Designing a minibinder for a bacterial RNA phosphodiesterase

A phenylalanine on a strand of the target offers its ring to the binder's second helix, in a site bordered by lysines and arginines. The target is an RNA 2',3'-cyclic phosphodiesterase from Bacillaceae, and the binder is a helical protein of 66 residues. Every structure and outcome here comes from computation, and no binding has been measured.

Target sequence: MNHYFIGIPVSEPIRQELVSMQEELKQHMEYKVWTEVEDFHITLKFLGGCSDERIESLLSDLLHRHWPAPFPLQIGPAGFFGNPVKPRVFHAEVSLPASLEEMKSLVEECGKSQGFPNENRKYYPHITLAKKQAEGKSPLLEEGAEPGILQERLEMMVERVNVYKIHPEQKPKYECIAAIPLRIKE

Starting binder: MLTEAELRKIFEIFDELWEKIEDPGEKEALDQFIDRLLAMDWDPEDLREVFEEFLEEEGLYDLINQ

Computed backbone of the complex, before any changes:
């Protein structure tokens, strides 16, 4: 059974900046998984394993929703989850403007109408850079010594919502099976 | 609300499970569950129930008894 998720793609300029963050982190840390540049994304909703028919029904619902107009997000600085010395996950932080909250709510409504579990917990958008079994020591631990690239704040326009199919044995592993453009006003 | 200590313990459990899983699809399913966990603010009781359901659906339940 194939696994799917709904997410926001990362634009090409931002992808290149995230790769630069990864290259800086690699000078301090080793991880089992470094996100492939083509796989960078912001997850909106995990769908899990489901049939093609169920995905097609969800896609139809998503296409007919009234999405917000394209909107900016702040990306960065670098952050982490887990042990501050050896974080389990490094990520780029993502802002949560009202338009992203609205988009998240619409995604949840579509999921609920299609029988997916509803998620009403507080949402923490982020872009995973590296994960699993850290070695080394975090460059964010020492105040005032953080590399500048890890402190950058970038702006990205959100212009679409994607549905991704997961291919566990491939790199990159996420296939965009639908891209839903946000409406440009006028 | 997961504390840092709770999150570290959860990561240890997930990493141990990940090492025991041989099937790439099951490893990816666990990774996706972890990604889902990190995107939200969880109550520990809810997380435990949801994780147990996940393990049953993926056929991984027997691996948590070490």
């Amino acid at each position: 059974m194939n696994h799917y998720f709904i997410g926001i793609p990362v634009s090409e300029p931002i992808r290149q900046e995230l790769v630069s963050m990864q290259e800086e982190l690699k000078q301090h840390m080793e991880y089992k998984v470094w996100t492939e540049v083509e796989d960078f994304h912001i997850t909106l909703k995990f769908l899990g394993g489901c049939s093609d028919e169920r995905i097609e029904s969800l896609l139809s619902d998503l296409l007919h929703r009234h999405w917000p107009a394209p909107f900016p997000l702040q990306i960065g600085p670098a952050g982490f989850f887990g042990n501050p010395v050896k974080p389990r996950v490094f990520h780029a932080e993502v802002s949560l403007p009202a338009s992203l909250e609205e988009m998240k709510s619409l995604v949840e409504e579509c999921g609920k109408s299609q029988g997916f579990p509803n998620e009403n917990r507080k949402y923490y958008p982020h872009i995973t850079l590296a994960k699993k079994q850290a070695e080394g020591k975090s460059p964010l631990l020492e105040e005032g010594a953080e590399p500048g690239i890890l402190q950058e704040r970038l702006e990205m326009m959100v212009e679409r919502v994607n549905v991704y199919k997961i291919h566990p044995e491939q790199k990159p592993k996420y296939e965009c099976i639908a891209a839903i453009p946000l409406r440009i006003k006028e | 609300m997961l504390t840092e200590a709770e999150l570290r313990k959860i990561f240890e459990i997930f990493d141990e499970l990940w090492e025991k899983i041989e099937d790439p699809g099951e490893k990816e399913a666990l990774d996706q569950f972890i990604d889902r966990l990190l995107a939200m603010d969880w109550d520990p009781e809810d997380l435990r129930e949801v994780f147990e359901e996940f393990l049953e659906e993926e056929g991984l339940y027997d691996l948590i008894n070490q």

Each round mutates the binder and compares the result with the working design, the best one so far.

Round 1. Problem: What does Glu12Asp, in helix 1, do to predicted binding? Solution: The predicted effect is neutral. Neither glutamate nor the shorter aspartate keeps a steady contact with the target, so the interface probably has little to gain or lose here. Glu12 stays.

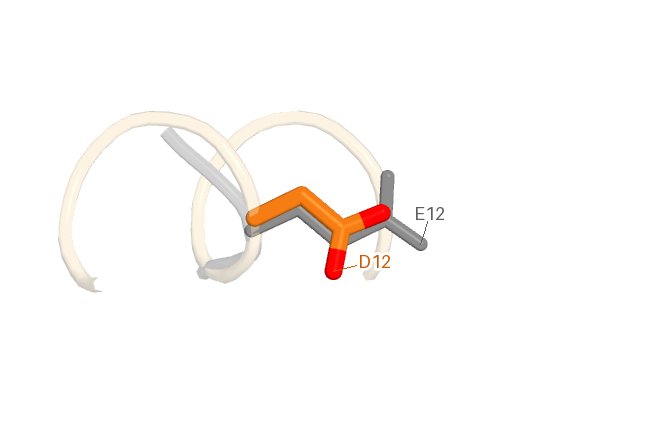
Glu12Asp, with the old side chain gray and the new one orange; target residues, blue in these close-ups, are too distant to appear here. Each close-up shows one of several predicted models, with close polar atoms joined by dashes; a bond that most other predictions lack is treated as absent in the text.

Round 2. Problem: How does Arg8Asp, a charge reversal in helix 1, compare with the working design? Solution: It is predicted to bind about equally well. Arginine rests against Asn83 in a target loop. Aspartate keeps that contact and adds a hydrogen bond to the Asn83 backbone, yet gains no advantage, suggesting that charge matters little here. Arg8 stays.

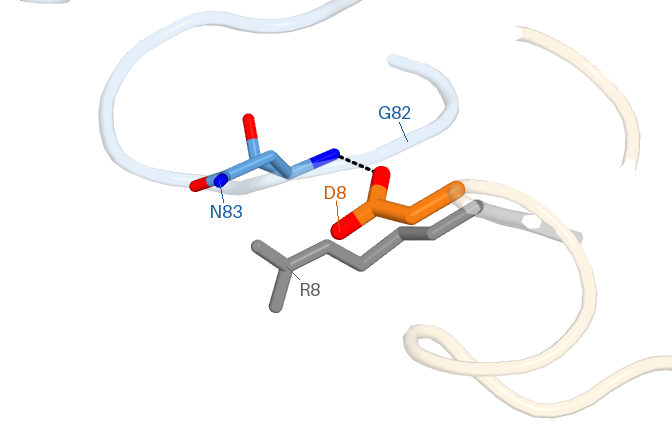
Arg8Asp with target Gly82 and Asn83.

Round 3. Problem: How does Arg36Phe, in helix 2, fare? Solution: It is predicted to bind worse. Arginine lies against target Phe46, close to the like charge of target Arg121. Phenylalanine keeps the ring contact and removes that possible repulsion, which looks attractive. However, binder Leu38 loses target Val89 and binder Met40 loses target Arg121, while new contacts appear elsewhere, including binder Ala29 with target His3. The rigid ring may shift how the helix sits. Arg36 stays.

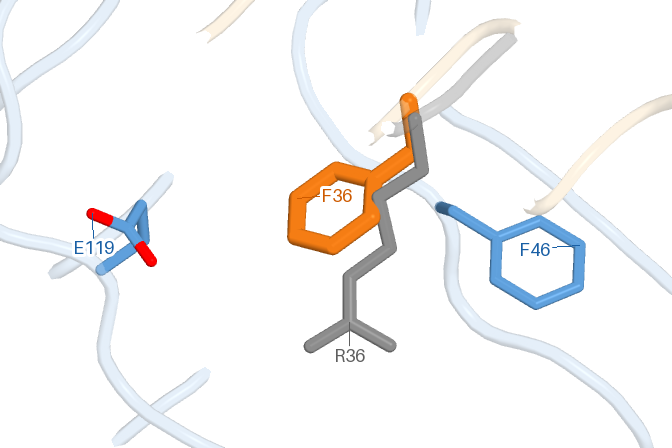
Arg36Phe with target Phe46 and Glu119.

Round 4. Problem: What follows from Arg36Tyr at the same position? Solution: It is inferior by the score. Tyrosine also meets target Phe46, and binder Glu28 and Gln32 now reach target Tyr174. But binder Leu38 and Met40 lose the same partners as in round 3. Both aromatic replacements thus seem to disturb their neighbours, and both give up a positive charge that may be useful. Arg36 is retained.

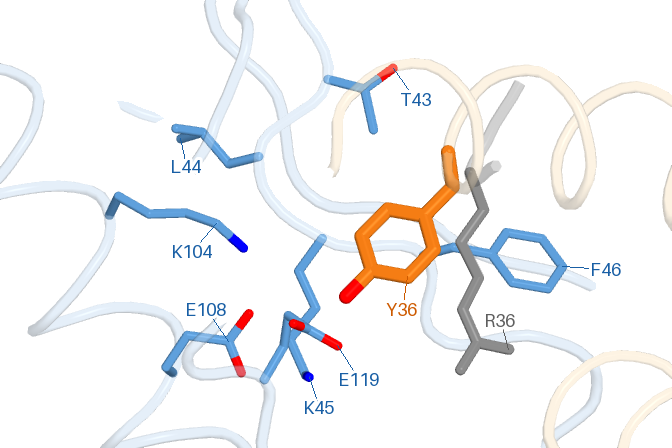
Arg36Tyr with nearby target residues, including Phe46, Lys104, Glu108 and Glu119.

Round 5. Problem: What is the effect of Leu38Gln, late in helix 2? Solution: Predicted binding is essentially unchanged. Leucine nestles against target Phe81 and Val89. Glutamine keeps both, reaches target His126 and hydrogen-bonds to target His91, while binder Glu4 loses target Pro84. The new bond may simply offset the cost of placing a polar amide beside hydrophobic groups. Leu38 stays.

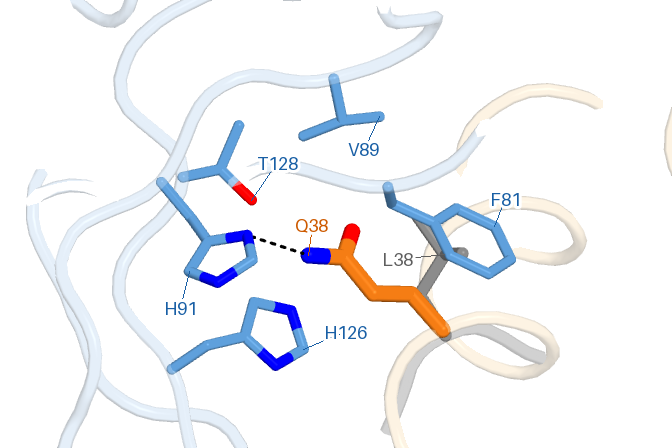
Leu38Gln with target Phe81, Val89, His91, His126 and Thr128.

Round 6. Problem: How does Gly25Met, early in helix 2, change the prediction? Solution: It is predicted to boost binding. Glycine, having no side chain, only grazes target Pro168. Methionine settles against both Pro168 and target His3. Its flexible, nonpolar chain probably fills open space between their rings, and methionine also generally suits a helix better than glycine does. Met25 enters the working design.

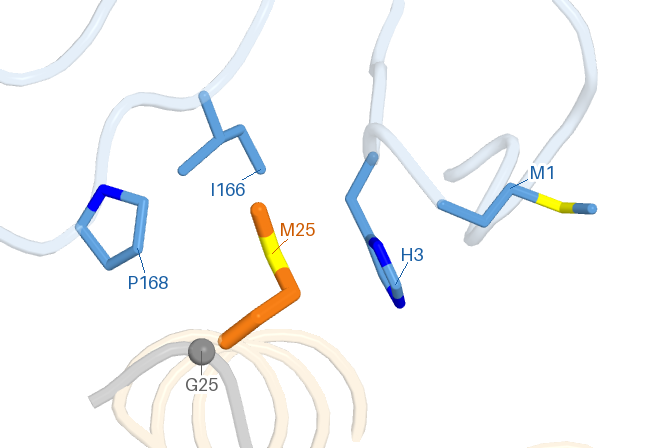
Gly25Met with target Met1, His3, Ile166 and Pro168.

Round 7. Problem: How does Met25Arg compare with the new working design? Solution: It is less likely to bind, by the model. Arginine gives up methionine's close fit against target His3 and Pro168, and merely brushes target Met1 and Pro168. Binder Gln32 picks up His3, evidently without making up the loss. This spot appears to reward nonpolar contact more than length alone. Met25 stays.

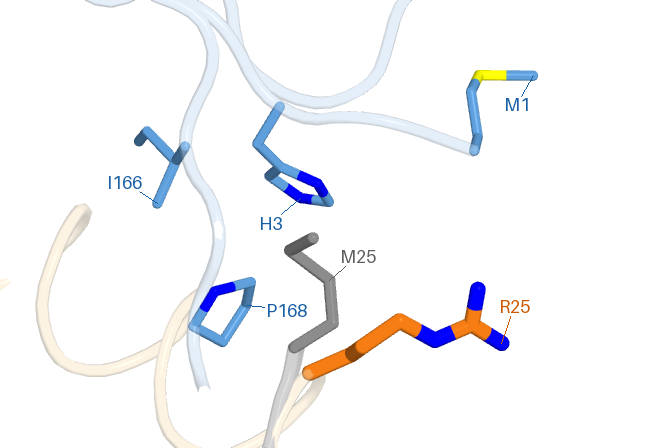
Met25Arg with target Met1, His3, Ile166 and Pro168.

Round 8. Problem: What happens when Asp31Glu and Asp35Tyr are made together in helix 2? Solution: The pair is predicted to bind far worse. Asp31 forms a salt bridge with target Lys132, and Glu31 extends this to target Lys131 and Lys173. Asp35 touches target Phe46 and pairs with Lys131, whereas Tyr35 leaves Phe46 and meets Lys131 with an uncharged, hydrogen-bonding side chain. Binder Phe11 also loses target Phe81. Lost charge or added bulk could be responsible, but the mutations cannot be judged separately. Both aspartates stay.

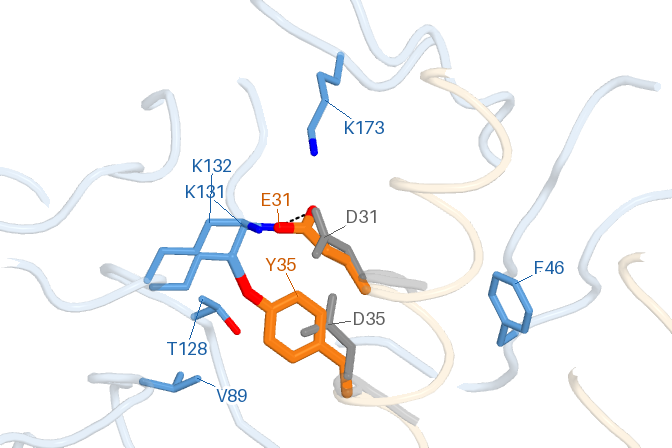
Asp31Glu and Asp35Tyr with nearby target residues, including Phe46, Lys131, Lys132 and Lys173.

Round 9. Problem: What does Arg8Ala do in helix 1? Solution: The score is about level. Alanine drops arginine's contact with target Asn83 and finds no steady replacement. Together with round 2, this suggests that the side chain contributes little. Arg8 is left in place.

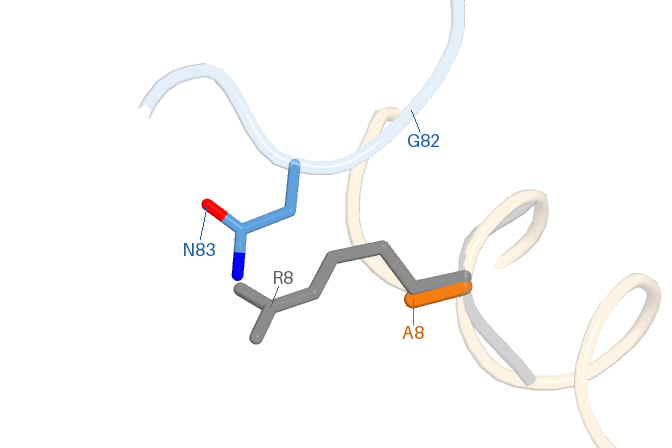
Arg8Ala with target Gly82 and Asn83.

Round 10. Problem: How does Met40Tyr, in the loop after helix 2, fare? Solution: The predicted effect is positive. Methionine lies against target Glu119 and Arg121. Tyrosine keeps these, adds target Phe46, Lys104 and Tyr123, and hydrogen-bonds to Lys104 and the backbone of target Leu44. Binder Arg8 also gains a hydrogen bond to target Asn83. A broad ring with a polar tip seems well matched to this mix of aromatic and polar groups. Tyr40 joins the working design.

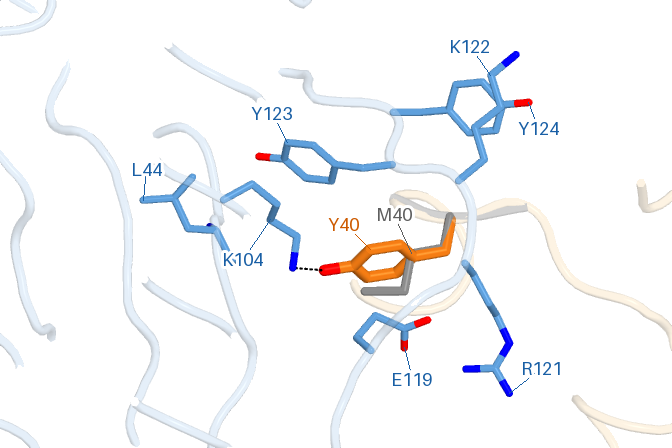
Met40Tyr with nearby target residues, including Leu44, Lys104, Glu119, Arg121 and Tyr123.

Round 11. Problem: What results from combining Asp15Asn in helix 1 with Arg36Gln in helix 2? Solution: Together they are predicted to diminish binding sharply. Asp15 forms a salt bridge with target Arg88, which neutral asparagine only skims. Arg36, in the current working design, pairs with target Glu119; glutamine loses that pairing but keeps target Phe46. The bond from binder Arg8 to target Asn83 also disappears. Losing the salt bridges is a plausible cause, though each mutation's share is unknown. Neither is kept.

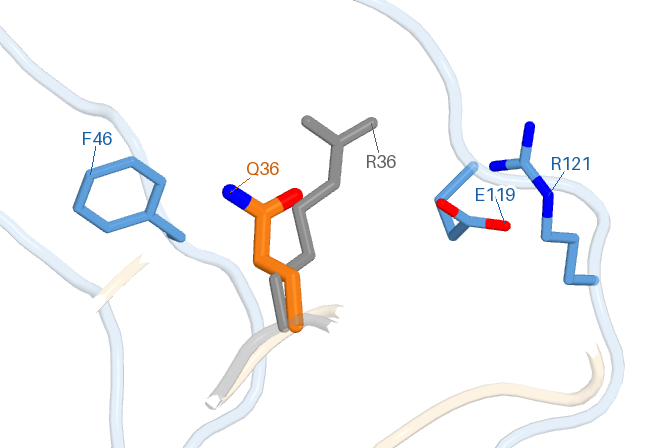
Arg36Gln with target Phe46, Glu119 and Arg121.

Round 12. Problem: What is the effect of Asp41Ala, in the loop after helix 2? Solution: It is about as likely to bind, by the model. Both residues touch target Tyr124 and form a backbone-to-backbone hydrogen bond with target Lys122. That bond needs no carboxylate, which probably explains the tolerance. Binder Glu58 loses some contact with target His3 at no evident cost. Asp41 stays.

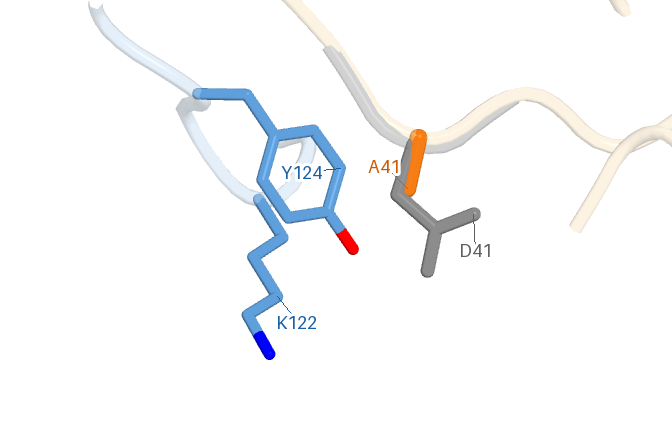
Asp41Ala with target Lys122 and Tyr124.

Round 13. Problem: How does Asp31Lys, in helix 2, compare with the working design? Solution: It is far inferior by the score. Aspartate pairs with target Lys132, but the lysine variant cannot be placed reliably on the target, so its contacts are unknown. A reasonable inference is that a positive charge both breaks the salt bridge and repels the target's cluster of Lys131, Lys132 and Lys173. Asp31 stays.

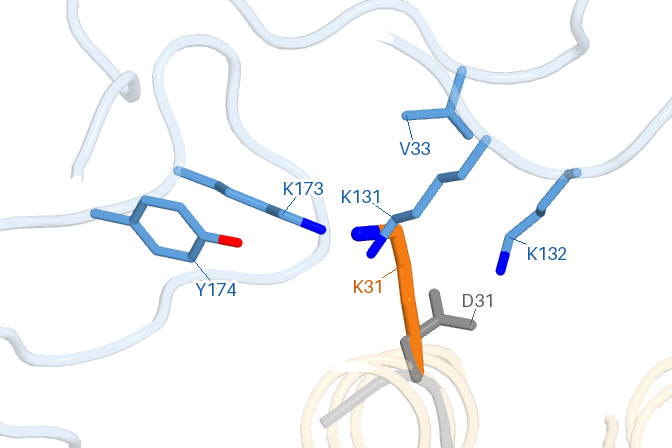
Asp31Lys, laid onto the earlier design's pose, with target Val33, Lys131, Lys132, Lys173 and Tyr174.

Round 14. Problem: What do Glu4Asn in helix 1 and Ala39Ser at the end of helix 2 do together? Solution: Their predicted effect is negligible. Position 4 trades contact with target Pro84 for contact with target Gly82, including a hydrogen bond to its backbone. Serine, like alanine, touches target Phe46 and keeps a backbone-to-backbone bond with target Tyr124. Elsewhere, binder Asp46 gains a salt bridge with target Arg121, and binder Arg8 loses its bond to target Asn83. These exchanges may balance out. Neither mutation is kept.

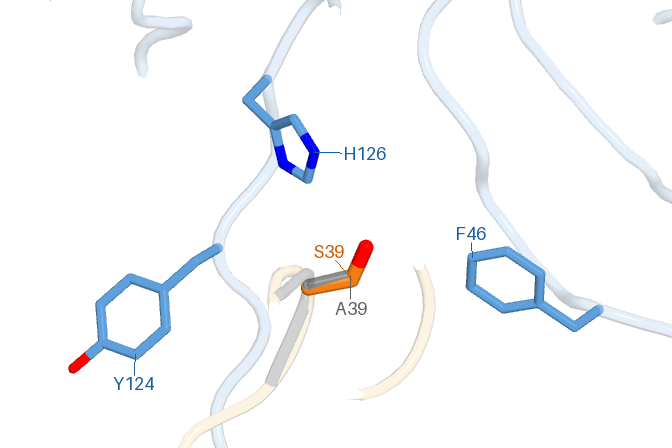
Ala39Ser with target Phe46, Tyr124 and His126.

Round 15. Problem: What happens when Ala39Ser is paired with Glu58Tyr, in helix 3? Solution: This pair is predicted to bind better. Ser39 preserves the backbone bond with target Tyr124 but loses alanine's contact with target Phe46. Tyr58, like glutamate, touches and hydrogen-bonds to target His3, while binder Pro24 loses target Pro168. The contacts do not explain the gain. A tyrosine ring may suit the histidine, but neither mutation is tested alone, so the credit belongs to the pair. Both enter the working design.

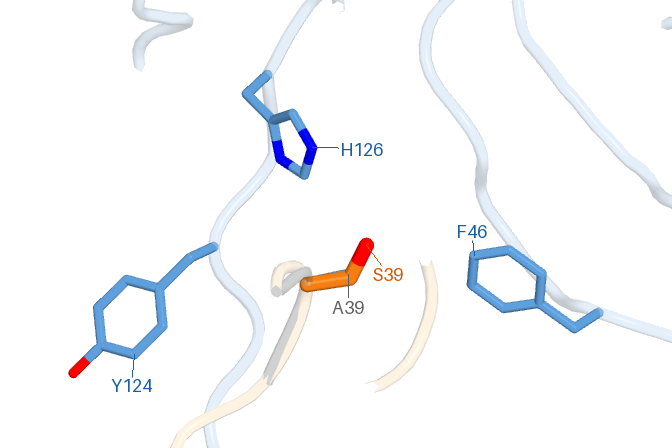
Ala39Ser with target Phe46, Tyr124 and His126.

Round 16. Problem: How does Ala29Leu, in helix 2, change the prediction? Solution: The predicted effect is negative. Alanine only brushes target His3, whereas leucine presses against His3 and target Phe46. Meanwhile binder Asp35 loses both Phe46 and its salt bridge with target Lys131, which passes to binder Asp31, and binder Arg36 loses target Glu119. Although binder Glu28 gains a hydrogen bond to target Tyr174, the extra bulk seems to unsettle the helix's charge pairs. Ala29 stays.

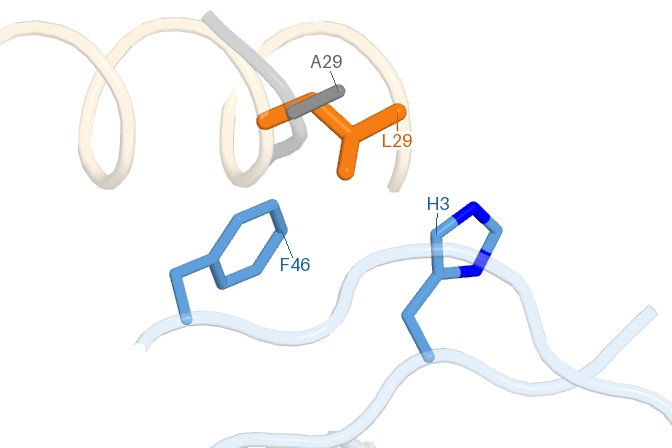
Ala29Leu with target His3 and Phe46.

Round 17. Problem: What does Ile34Val do in helix 2? Solution: It is predicted to bind about as well as the working design. Either side chain makes only glancing contact with target Arg88, so removing a carbon probably matters little. Binder Pro24 regains target Pro168 without evident benefit. Ile34 stays.

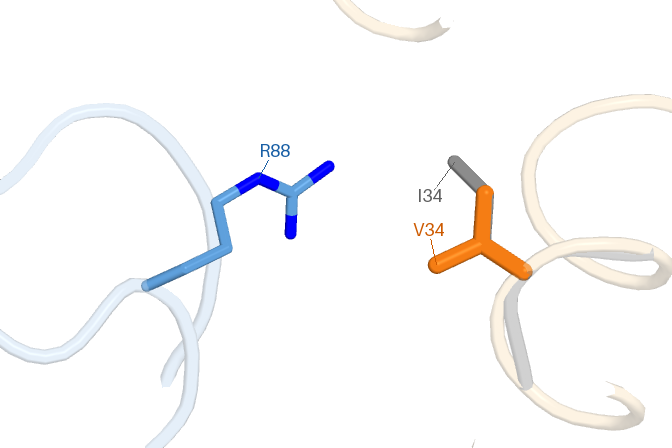
Ile34Val with target Arg88.

The best design overall comes from round 15 and carries Gly25Met, Ala39Ser, Met40Tyr and Glu58Tyr. It is predicted to bind far better than the starting binder, and its interface is modelled with confidence.

Final binder: MLTEAELRKIFEIFDELWEKIEDPMEKEALDQFIDRLLSYDWDPEDLREVFEEFLEEYGLYDLINQ

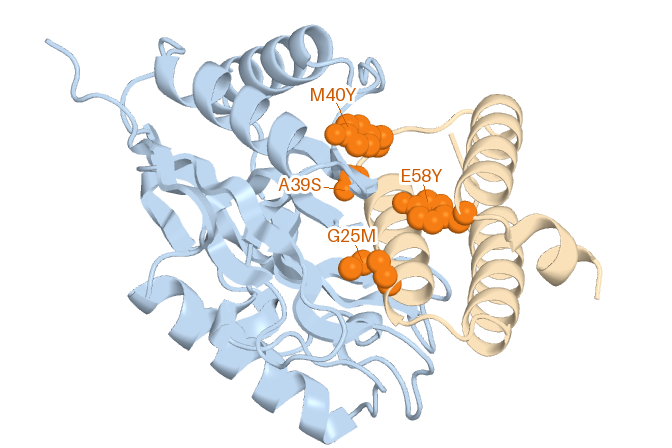
The whole final complex, with the target pale blue, the binder pale orange and the side chains that differ from the start as orange spheres.

What does this target want from a binder? The predictions favor a nonpolar methionine at binder position 25, against target His3 and Pro168, and a tyrosine at 40, hydrogen-bonding to target Leu44 and Lys104. They favor Ser39 and Tyr58 as a pair. Binder Phe11 and Leu38 cover target Phe81, while the backbone at 39 and 41 bonds to target Tyr124 and Lys122.

The predictions also favor keeping the charge pairs: binder Asp31 with target Lys132, and binder Arg36 with target Glu119. Binder Asp15 and Asp35, facing target Arg88 and Lys131, look worth preserving too, although they are changed only alongside other mutations. Binder positions 8, 12, 34, 38 and 41 tolerate the replacements tried. The choices to avoid, by the model, are lysine at 31, arginine at 25, phenylalanine or tyrosine at 36 and leucine at 29, where added contact comes with the loss of neighbouring salt bridges.